# Antibody Fv variants against a bacterial YCII-related protein

The starting design was an antibody Fv of 226 residues that could not be placed with confidence on its target, a bacterial YCII-related domain-containing protein. All structures and outcomes here were computed rather than measured, and real binding may differ.

Target sequence: MSRYRLVVLSEPTAGKEDEYNEWYDQQHLGDLVAVDGIESAQRFRRVDGLPSEAAQVAPQRYLALYEIETDNIEDVLGDLMKRAGTTAMPISEALDLANATPWVFEEIGEPRKSEPPVS

Starting design: VH: EVQLQQSGPELVKPGASVKISCKASGYTFTNTATNWVKQSHGKNLEWIGLIFPYDGTTRYNQKFKGKATLTVDKSSRTAYMELLSLTSEDSAVYYCARGIWLPGLFDVWGAGTTVTVSS VL: DIQMTQTTSSLSASLGDRVTISCRASQDEDIPAHWYQQKPDGTVNLLIFYSDLHHSGVPSRFSGSGSGTDYSLTISNLEQEDIATYFCQQADWDYVTFGGGTKLEIK

Structure prediction before any mutation:
Amino acid sequence: MSRYRLVVLSEPTAGKEDEYNEWYDQQHLGDLVAVDGIESAQRFRRVDGLPSEAAQVAPQRYLALYEIETDNIEDVLGDLMKRAGTTAMPISEALDLANATPWVFEEIGEPRKSEPPVS
Amino acid sequence: EVQLQQSGPELVKPGASVKISCKASGYTFTNTATNWVKQSHGKNLEWIGLIFPYDGTTRYNQKFKGKATLTVDKSSRTAYMELLSLTSEDSAVYYCARGIWLPGLFDVWGAGTTVTVSS
Amino acid sequence: DIQMTQTTSSLSASLGDRVTISCRASQDEDIPAHWYQQKPDGTVNLLIFYSDLHHSGVPSRFSGSGSGTDYSLTISNLEQEDIATYFCQQADWDYVTFGGGTKLEIK
């Protein structure tokens, strides 16, 4: 099996941010991990106000990161696409779908961990 | 404003080829697929294929393999479709459309390009 | 490949009426349907996506429903601007397929 990350940057529909976060947290993440091969899901919010020399600013405010382990990534993505918009995976009008940008990455190495500081 | 501007009508002879264009504005061209659709007799819609502008990857409806060739020019934000070995069956209106989720969801369409093949 | 069938090719109704346009998939993949409106001038607009969600700016008198093989678009309180041809669509990884269209005329 190979490991992948599905990376989704997204934005709420204008004026519907509370509804977007509620749907994402209460419904959508659970529906994603129900797809065979998606092992975990976690959400992140963009950090604003950083100096431009420190980081570029993503146009979307929210990130969802999914861990995938599978023998066939196309089967996982195909199952996801068949579920989206059905009762198994309702999609909210509070998601600005035109600004959702998914990417899929394959893991190519082991995590490198920091060494403990010398005290 | 998101817009797709297609090239003007084409009158061509059987056996010739034609290349029609679709210029994108108001969105990040490289982040979304450009799809092409044929409309015959003002009714039937057939998906021809798509192209991902950031790497040029294409997918085609099997019916149109060998008939249509999709390309992009990222610098001018323009997608192209070339139709080869034209016959009267190729007379149709051809649309480009932005796909906003992989594949098949088309939220913005061009106005269409009429291709007329006559002897 | 999945085929989408709209058995009603043409439909005539009066202003203020409620009409339902049907679309049937050839296989029970339970794939959501999308609905497009093509105006007489050729302009194509996305109306409904994922079977029942409204695209931005679509009037509430349009509604979508369905699951399995059967999907429908309902237009309530018909207005003159609703004169158009309506297409259903499904998509998967490898293909996009459209219904044959239903032309709506107002008496």

The prefixes H: and L: mark the binder's heavy and light chains, and unprefixed residues belong to the target. Numbering runs sequentially along each chain.

1. The predicted effect on binding of glutamine in place of H:Asn31 and phenylalanine in place of H:Trp101, judged against the start, was an improvement. A defined pose emerged, with H:Phe101 of CDR-H3 resting against Leu97, Ala100 and Pro102, while H:Gln31 only grazed Thr101 and Trp103. The smaller ring may have fitted this nonpolar patch better, though neither mutation was tried alone. This variant became the running best.

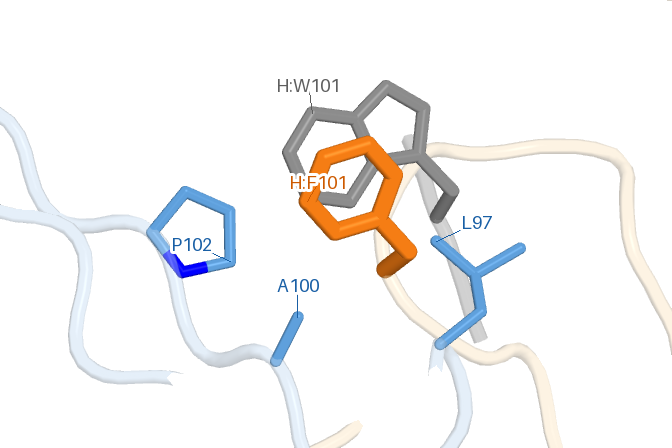
Phenylalanine in place of H:Trp101 near Leu97, Ala100 and Pro102, with the old side chain gray, the new one orange and target residues blue. Here and below, any dashes link polar atoms that lie close in one sampled model; the text follows the consensus of the predictions, so the two can differ.

2. Arginines in place of H:Ile100 and L:Leu53 were evaluated together, and the predicted call was strongly unfavorable. The isoleucine had lain against Leu97 and Ala98, and the leucine against Ile91 and Glu93. With both nonpolar side chains exchanged for charged ones, the pose became uncertain, leaving no contacts to show which mattered. Neither was kept.

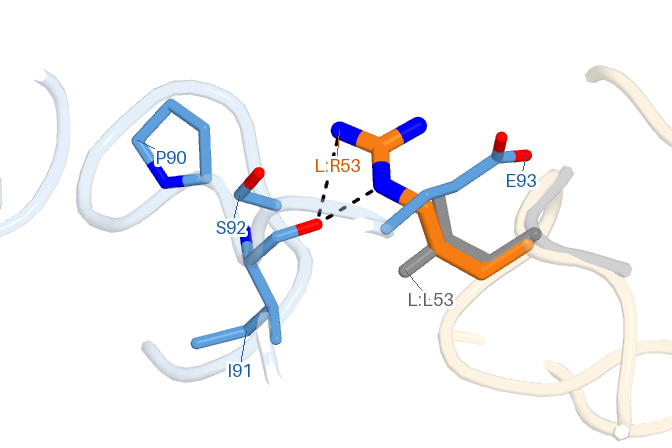
Arginine in place of L:Leu53, with Pro90, Ile91, Ser92 and Glu93.

3. When arginine in place of H:Pro103, phenylalanine in place of H:Leu105, alanine in place of L:Pro32 and serine in place of L:Ala91 were introduced, predicted binding was greatly improved. The pose shifted. The heavy-chain proline had touched Met81, whereas H:Arg103 lay along Leu97 and hydrogen-bonded to the backbone of Ala100, something proline cannot do. H:Phe105 retained the contact with Leu97, L:Ala32 held Gly85 but let go of Thr86, and L:Ser91 brushed Met81.

Elsewhere, H:Phe101 traded Leu97 and Ala100 for Val104, H:Ile100 left Ala98, H:Leu102 reached Leu77, and L:Asp30 hydrogen-bonded to Thr87. The gain could not be assigned to one mutation, and all four entered the running best.

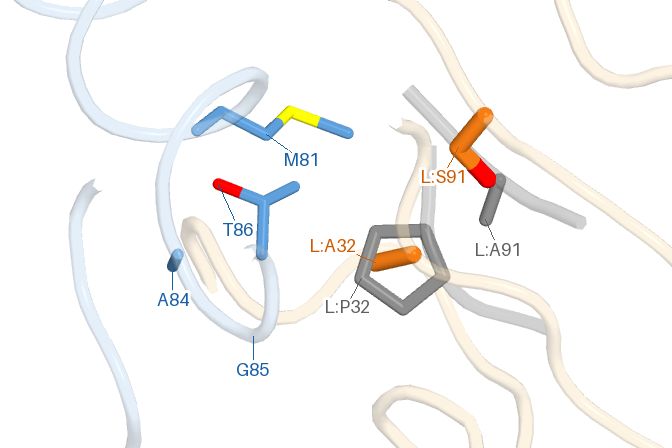
Alanine in place of L:Pro32 and serine in place of L:Ala91, with Met81, Ala84, Gly85 and Thr86.

4. The modelled effect of serines in place of H:Thr57 and H:Arg103, proline in place of L:Ala32 and threonine in place of L:Asp92 was a reduction in binding. H:Ser103 lost the backbone bond and scarcely reached Leu97, plausibly because it was too short. L:Asp92's salt bridge to Lys82 disappeared, although L:Glu29 formed one instead. The proline regained Thr86, L:Asp30 lost its bond to Thr87, and H:Ser57 made no lasting contact. The variant was dropped.

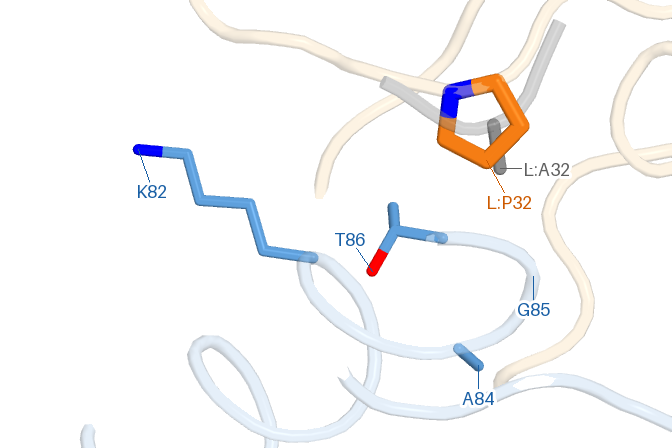
Proline in place of L:Ala32, with Lys82, Ala84, Gly85 and Thr86.

5. Valines in place of H:Arg103 and H:Phe105, asparagine in place of L:Asp30 and histidine in place of L:Trp93 were assessed, and the computed call was strongly unfavorable. The tryptophan had covered Glu74, Leu77 and Gly78 on a target helix and hydrogen-bonded to Glu74. The smaller histidine touched only Gly78 and Met81. H:Val103 met Leu97 without bonding to the backbone, H:Val105 lost contact, and L:Asp92's salt bridge broke. L:Asn30 preserved the bond to Thr87, so the other losses seemed likelier causes. The variant was discarded.

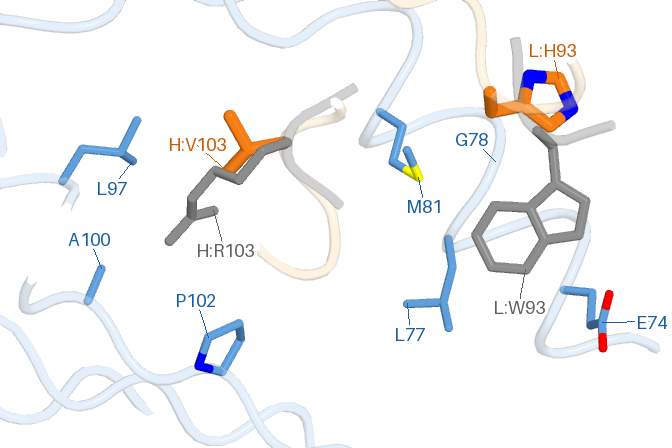
Histidine in place of L:Trp93 and valine in place of H:Arg103, with Glu74, Leu77, Gly78, Met81, Leu97 and Ala100.

6. With threonine in place of H:Phe101, leucine in place of H:Arg103, tryptophan in place of H:Phe105 and histidine in place of L:Trp93, expected binding was greatly weakened. The original side chains had engaged Pro102 and Val104, the Leu97–Ala100 loop, and the helix around Leu77. Disturbing all these sites at once probably explained why no reliable pose remained. The running best stood.

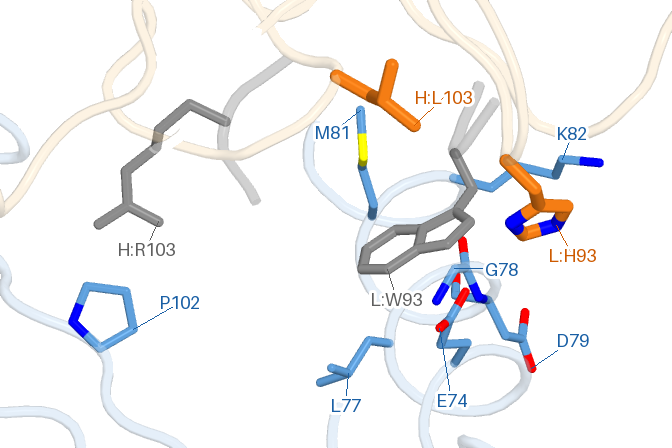
Histidine in place of L:Trp93 and leucine in place of H:Arg103, laid onto the earlier pose, with Glu74, Leu77, Gly78, Met81 and Pro102.

7. The predicted effect of leucine in place of L:Ile31 and arginine in place of L:Trp93 was a reduction in binding. The arginine stayed against Glu74 and Gly78, bonded to the Glu74 backbone and paired with Asp75, but it lost Leu77. L:Leu31 met Lys82, whose salt bridge passed from L:Asp92 to L:Glu29. The new polar contacts apparently did not make up for a broad ring on the helix, and neither mutation was kept.

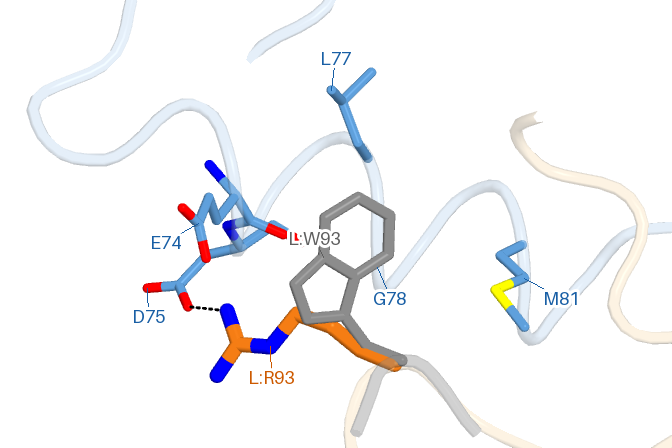
Arginine in place of L:Trp93, with Glu74, Asp75, Leu77, Gly78 and Met81.

8. Leucine in place of H:Phe105 and glycine in place of L:Ser51 were evaluated, and the predicted call was unfavorable. The leucine only skimmed Leu97, and the glycine gave up a faint contact with Gly85. CDR-H3 contacts also rearranged: H:Ile100 and H:Phe101 settled on Leu97, while H:Phe101 left Val104, H:Leu102 left Leu77 and H:Arg103 left Leu97. The ring of H:Phe105 may therefore have helped position its loop. The variant was set aside.

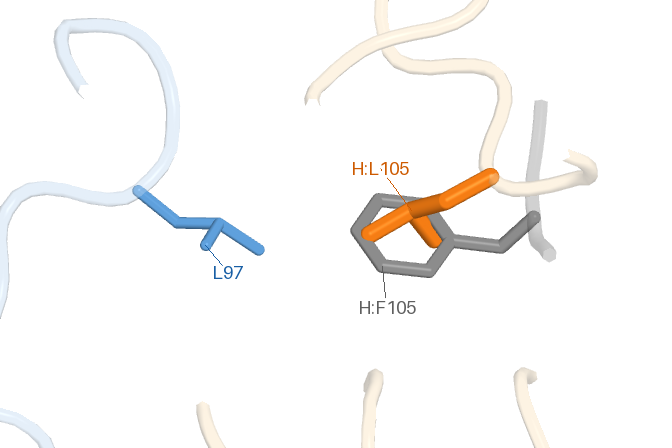
Leucine in place of H:Phe105, with Leu97.

9. When arginine in place of H:Ile100 and serine in place of L:Asp52 were introduced, predicted binding was improved. The isoleucine had no lasting contact in this pose, whereas the longer arginine donated a hydrogen bond to the backbone of Ala98. H:Leu102 also gained Pro102. Neither residue at the light-chain site engaged the target steadily, though removing its charge could have helped. The same arginine had been in variant 2, so its value seemed to depend on the pose or the accompanying mutation. Both mutations joined the running best.

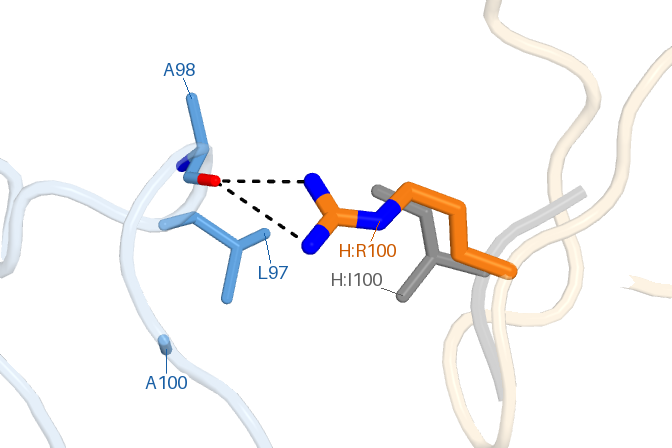
Arginine in place of H:Ile100, with Leu97, Ala98 and Ala100.

10. The computed effect of lysine in place of H:Arg100, histidine in place of H:Arg103, glutamine in place of L:Tyr50 and tyrosine in place of L:Asp92 was a large reduction in binding. The arginines had bonded to the backbone of Leu97, Ala98 and Ala100, L:Tyr50 had covered Ala84, Gly85 and Ile91, and L:Asp92 had paired with Lys82. The variant could not be placed reliably, which left the individual costs unknown, and it was dropped.

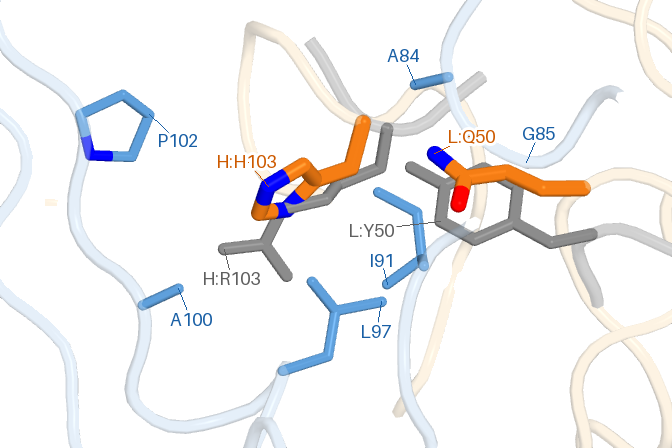
Glutamine in place of L:Tyr50 and histidine in place of H:Arg103, with Ala84, Gly85, Ile91, Leu97 and Ala100.

11. Isoleucine in place of H:Thr30 and aspartate in place of L:Glu29 were assessed, and the predicted call was neutral. The heavy-chain site had no steady contact before or after. The shorter acid lost the salt bridge to Lys82, suggesting that this exposed pairing contributed little. The running best was unchanged.

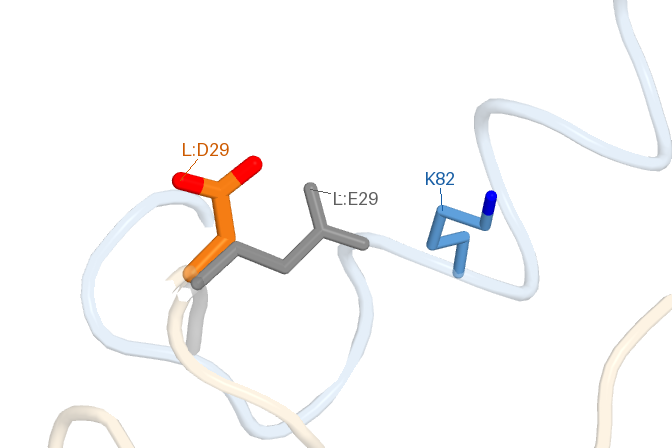
Aspartate in place of L:Glu29, with Lys82.

12. With tyrosine in place of H:Phe101, isoleucine in place of H:Leu102, leucine in place of H:Arg103 and phenylalanine in place of L:Leu53, modelled binding was greatly weakened. The tyrosine left Pro102 and Val104 and only grazed Leu77 and Met81, perhaps because its hydroxyl suited the nonpolar site poorly. H:Ile102 exchanged Leu77 for Leu80, and H:Leu103 touched Leu97 but could not supply arginine's hydrogen bonds. L:Phe53 added Ser92 and L:Tyr50 reached Leu97, evidently without compensating. None was kept.

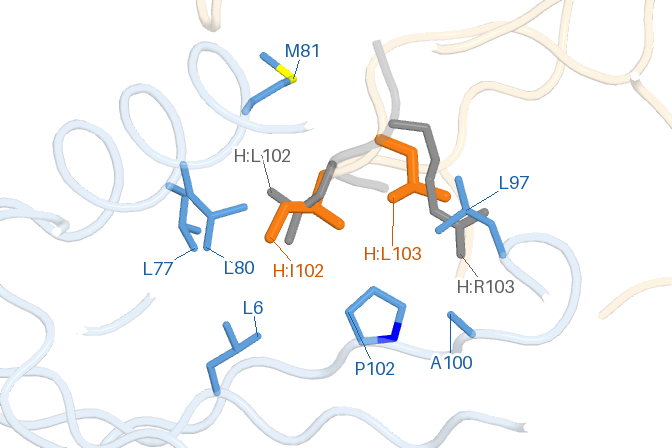
Isoleucine in place of H:Leu102 and leucine in place of H:Arg103, with Leu77, Leu80, Leu97, Ala100 and Pro102.

13. The expected effect of phenylalanine in place of L:Asp30 and arginine in place of L:Leu53 was a reduction in binding. The phenylalanine gave up Thr86 and the bond to Thr87, lying instead against Lys82, Arg83 and Ala88. The arginine bonded to the backbone of Ser92 and Leu95 but lost Ile91. Together with variant 2, this hinted that leucine suited the site better, though arginine was never tried alone. The variant was discarded.

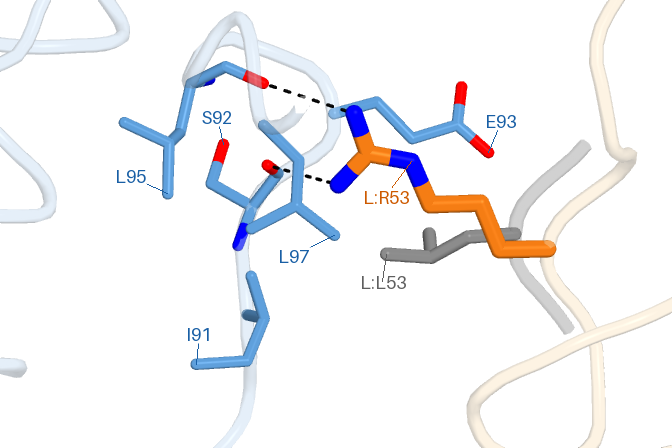
Arginine in place of L:Leu53, with Ile91, Ser92, Glu93 and Leu95.

14. Arginine in place of L:Ile31 and threonine in place of L:Asp92 were evaluated, and the computed call was neutral. The isoleucine had just reached Thr86, whereas the arginine lay against Lys82. The threonine lost the salt bridge and brushed Met81, while L:Asp30 lost Thr86 and Thr87 and L:Trp93 lost Met81. These contacts appeared dispensable, or were offset in some unseen way. The running best stood.

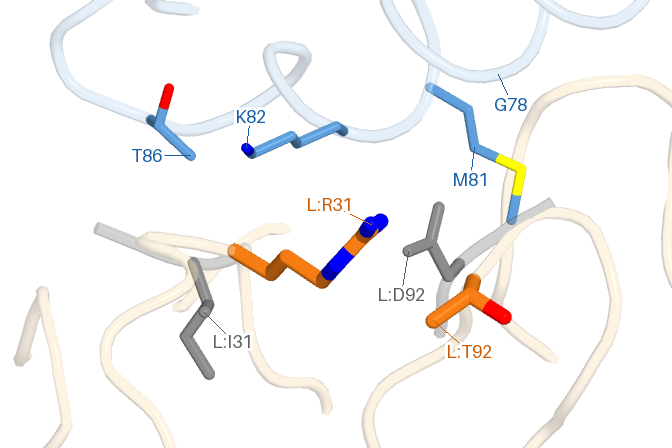
Threonine in place of L:Asp92 and arginine in place of L:Ile31, with Gly78, Met81, Lys82 and Thr86.

15. When aspartate in place of L:Glu29 and arginine in place of L:Ile31 were introduced, predicted binding was left essentially unchanged. This time the aspartate held the salt bridge to Lys82. The arginine set a like charge beside that lysine, possibly tolerated because of the nearby acids, and L:Asp30 again lost its bond to Thr87. Neither mutation was carried forward.

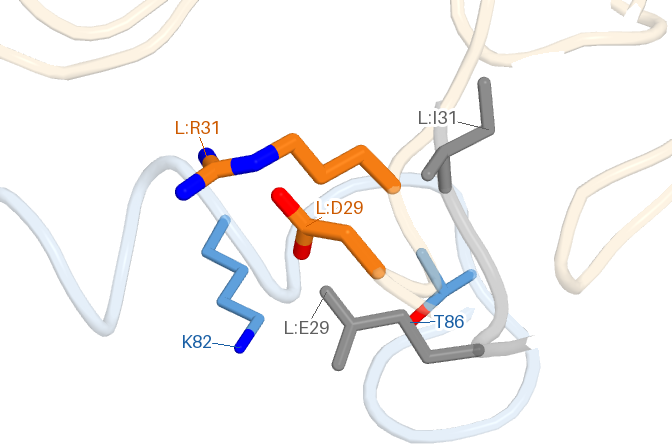
Arginine in place of L:Ile31 and aspartate in place of L:Glu29, with Lys82 and Thr86.

16. The predicted effect of tyrosines in place of H:Phe105, L:Phe49 and L:Asp92, with alanine in place of L:Asp30, was a large reduction in binding. H:Tyr105 and the framework residue L:Tyr49 still touched Leu97, now joined by L:Tyr50. L:Tyr92 lay against Lys82 without a salt bridge, and L:Ala30 could not bond to Thr87. Similar polar losses had been tolerated in variant 14, so the contacts did not explain the size of the drop. The variant was set aside.

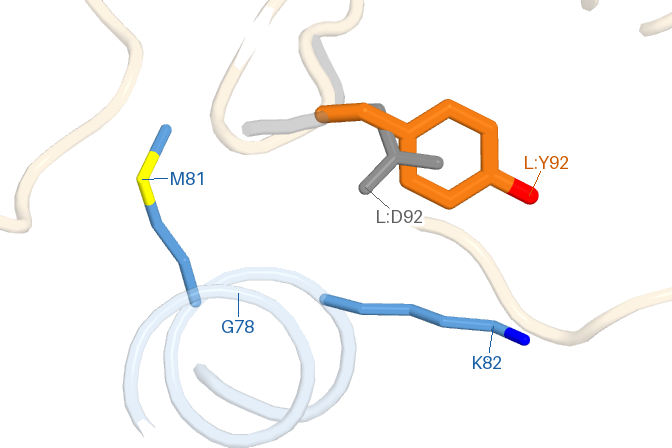
Tyrosine in place of L:Asp92, with Gly78, Met81 and Lys82.

17. Tyrosine in place of H:Arg103 and serine in place of L:Tyr50 were assessed, and the modelled call was strongly unfavorable. H:Tyr103 touched Leu97 but lost the backbone bonds, although H:Arg100 picked up the one to Leu97. The small L:Ser50 retained only Gly85, leaving Ala84 and Ile91, and L:Trp93 lost Met81. Lost hydrogen bonding and lost nonpolar cover probably both contributed. Neither mutation was kept.

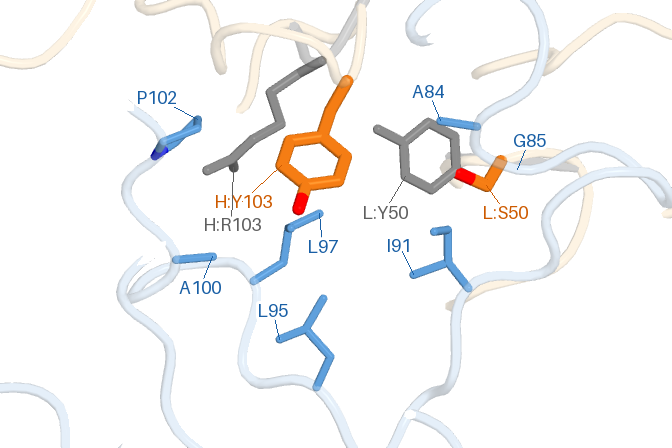
Tyrosine in place of H:Arg103 and serine in place of L:Tyr50, with Ala84, Gly85, Ile91, Leu97 and Ala100.

The best design overall was variant 9, which included the mutations of variants 1 and 3. It had a confidently modelled interface and was predicted to bind far better than the start.

Final design: VH: EVQLQQSGPELVKPGASVKISCKASGYTFTQTATNWVKQSHGKNLEWIGLIFPYDGTTRYNQKFKGKATLTVDKSSRTAYMELLSLTSEDSAVYYCARGRFLRGFFDVWGAGTTVTVSS VL: DIQMTQTTSSLSASLGDRVTISCRASQDEDIAAHWYQQKPDGTVNLLIFYSSLHHSGVPSRFSGSGSGTDYSLTISNLEQEDIATYFCQQSDWDYVTFGGGTKLEIK

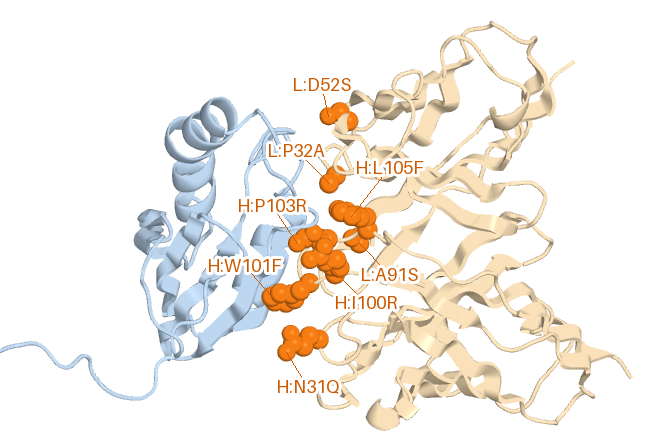
The final complex, with the target pale blue, the binder pale orange and side chains that differ from the start as orange spheres.

The predictions favored a binder that covered the target's nonpolar surface and donated hydrogen bonds to the backbone of its Leu97–Ala100 loop. In CDR-H3, that meant H:Arg100 and H:Arg103 for the backbone, H:Phe101 and H:Leu102 for Pro102, Val104 and Leu77, and H:Phe105 for Leu97, alongside L:Phe49. In the light chain, it meant the broad ring of L:Trp93 on the helix from Glu74 to Met81, L:Tyr50 over Ala84, Gly85 and Ile91, and the nonpolar L:Leu53 beside Ile91. Individual salt bridges to Lys82 and the bond to Thr87 appeared more negotiable.

The predictions argued against replacing H:Arg103, shrinking the aromatic side chains, swapping H:Phe101 or H:Phe105 for tyrosine, or putting arginine in place of L:Leu53 or L:Trp93. Because every variant combined mutations, these preferences remained inferences.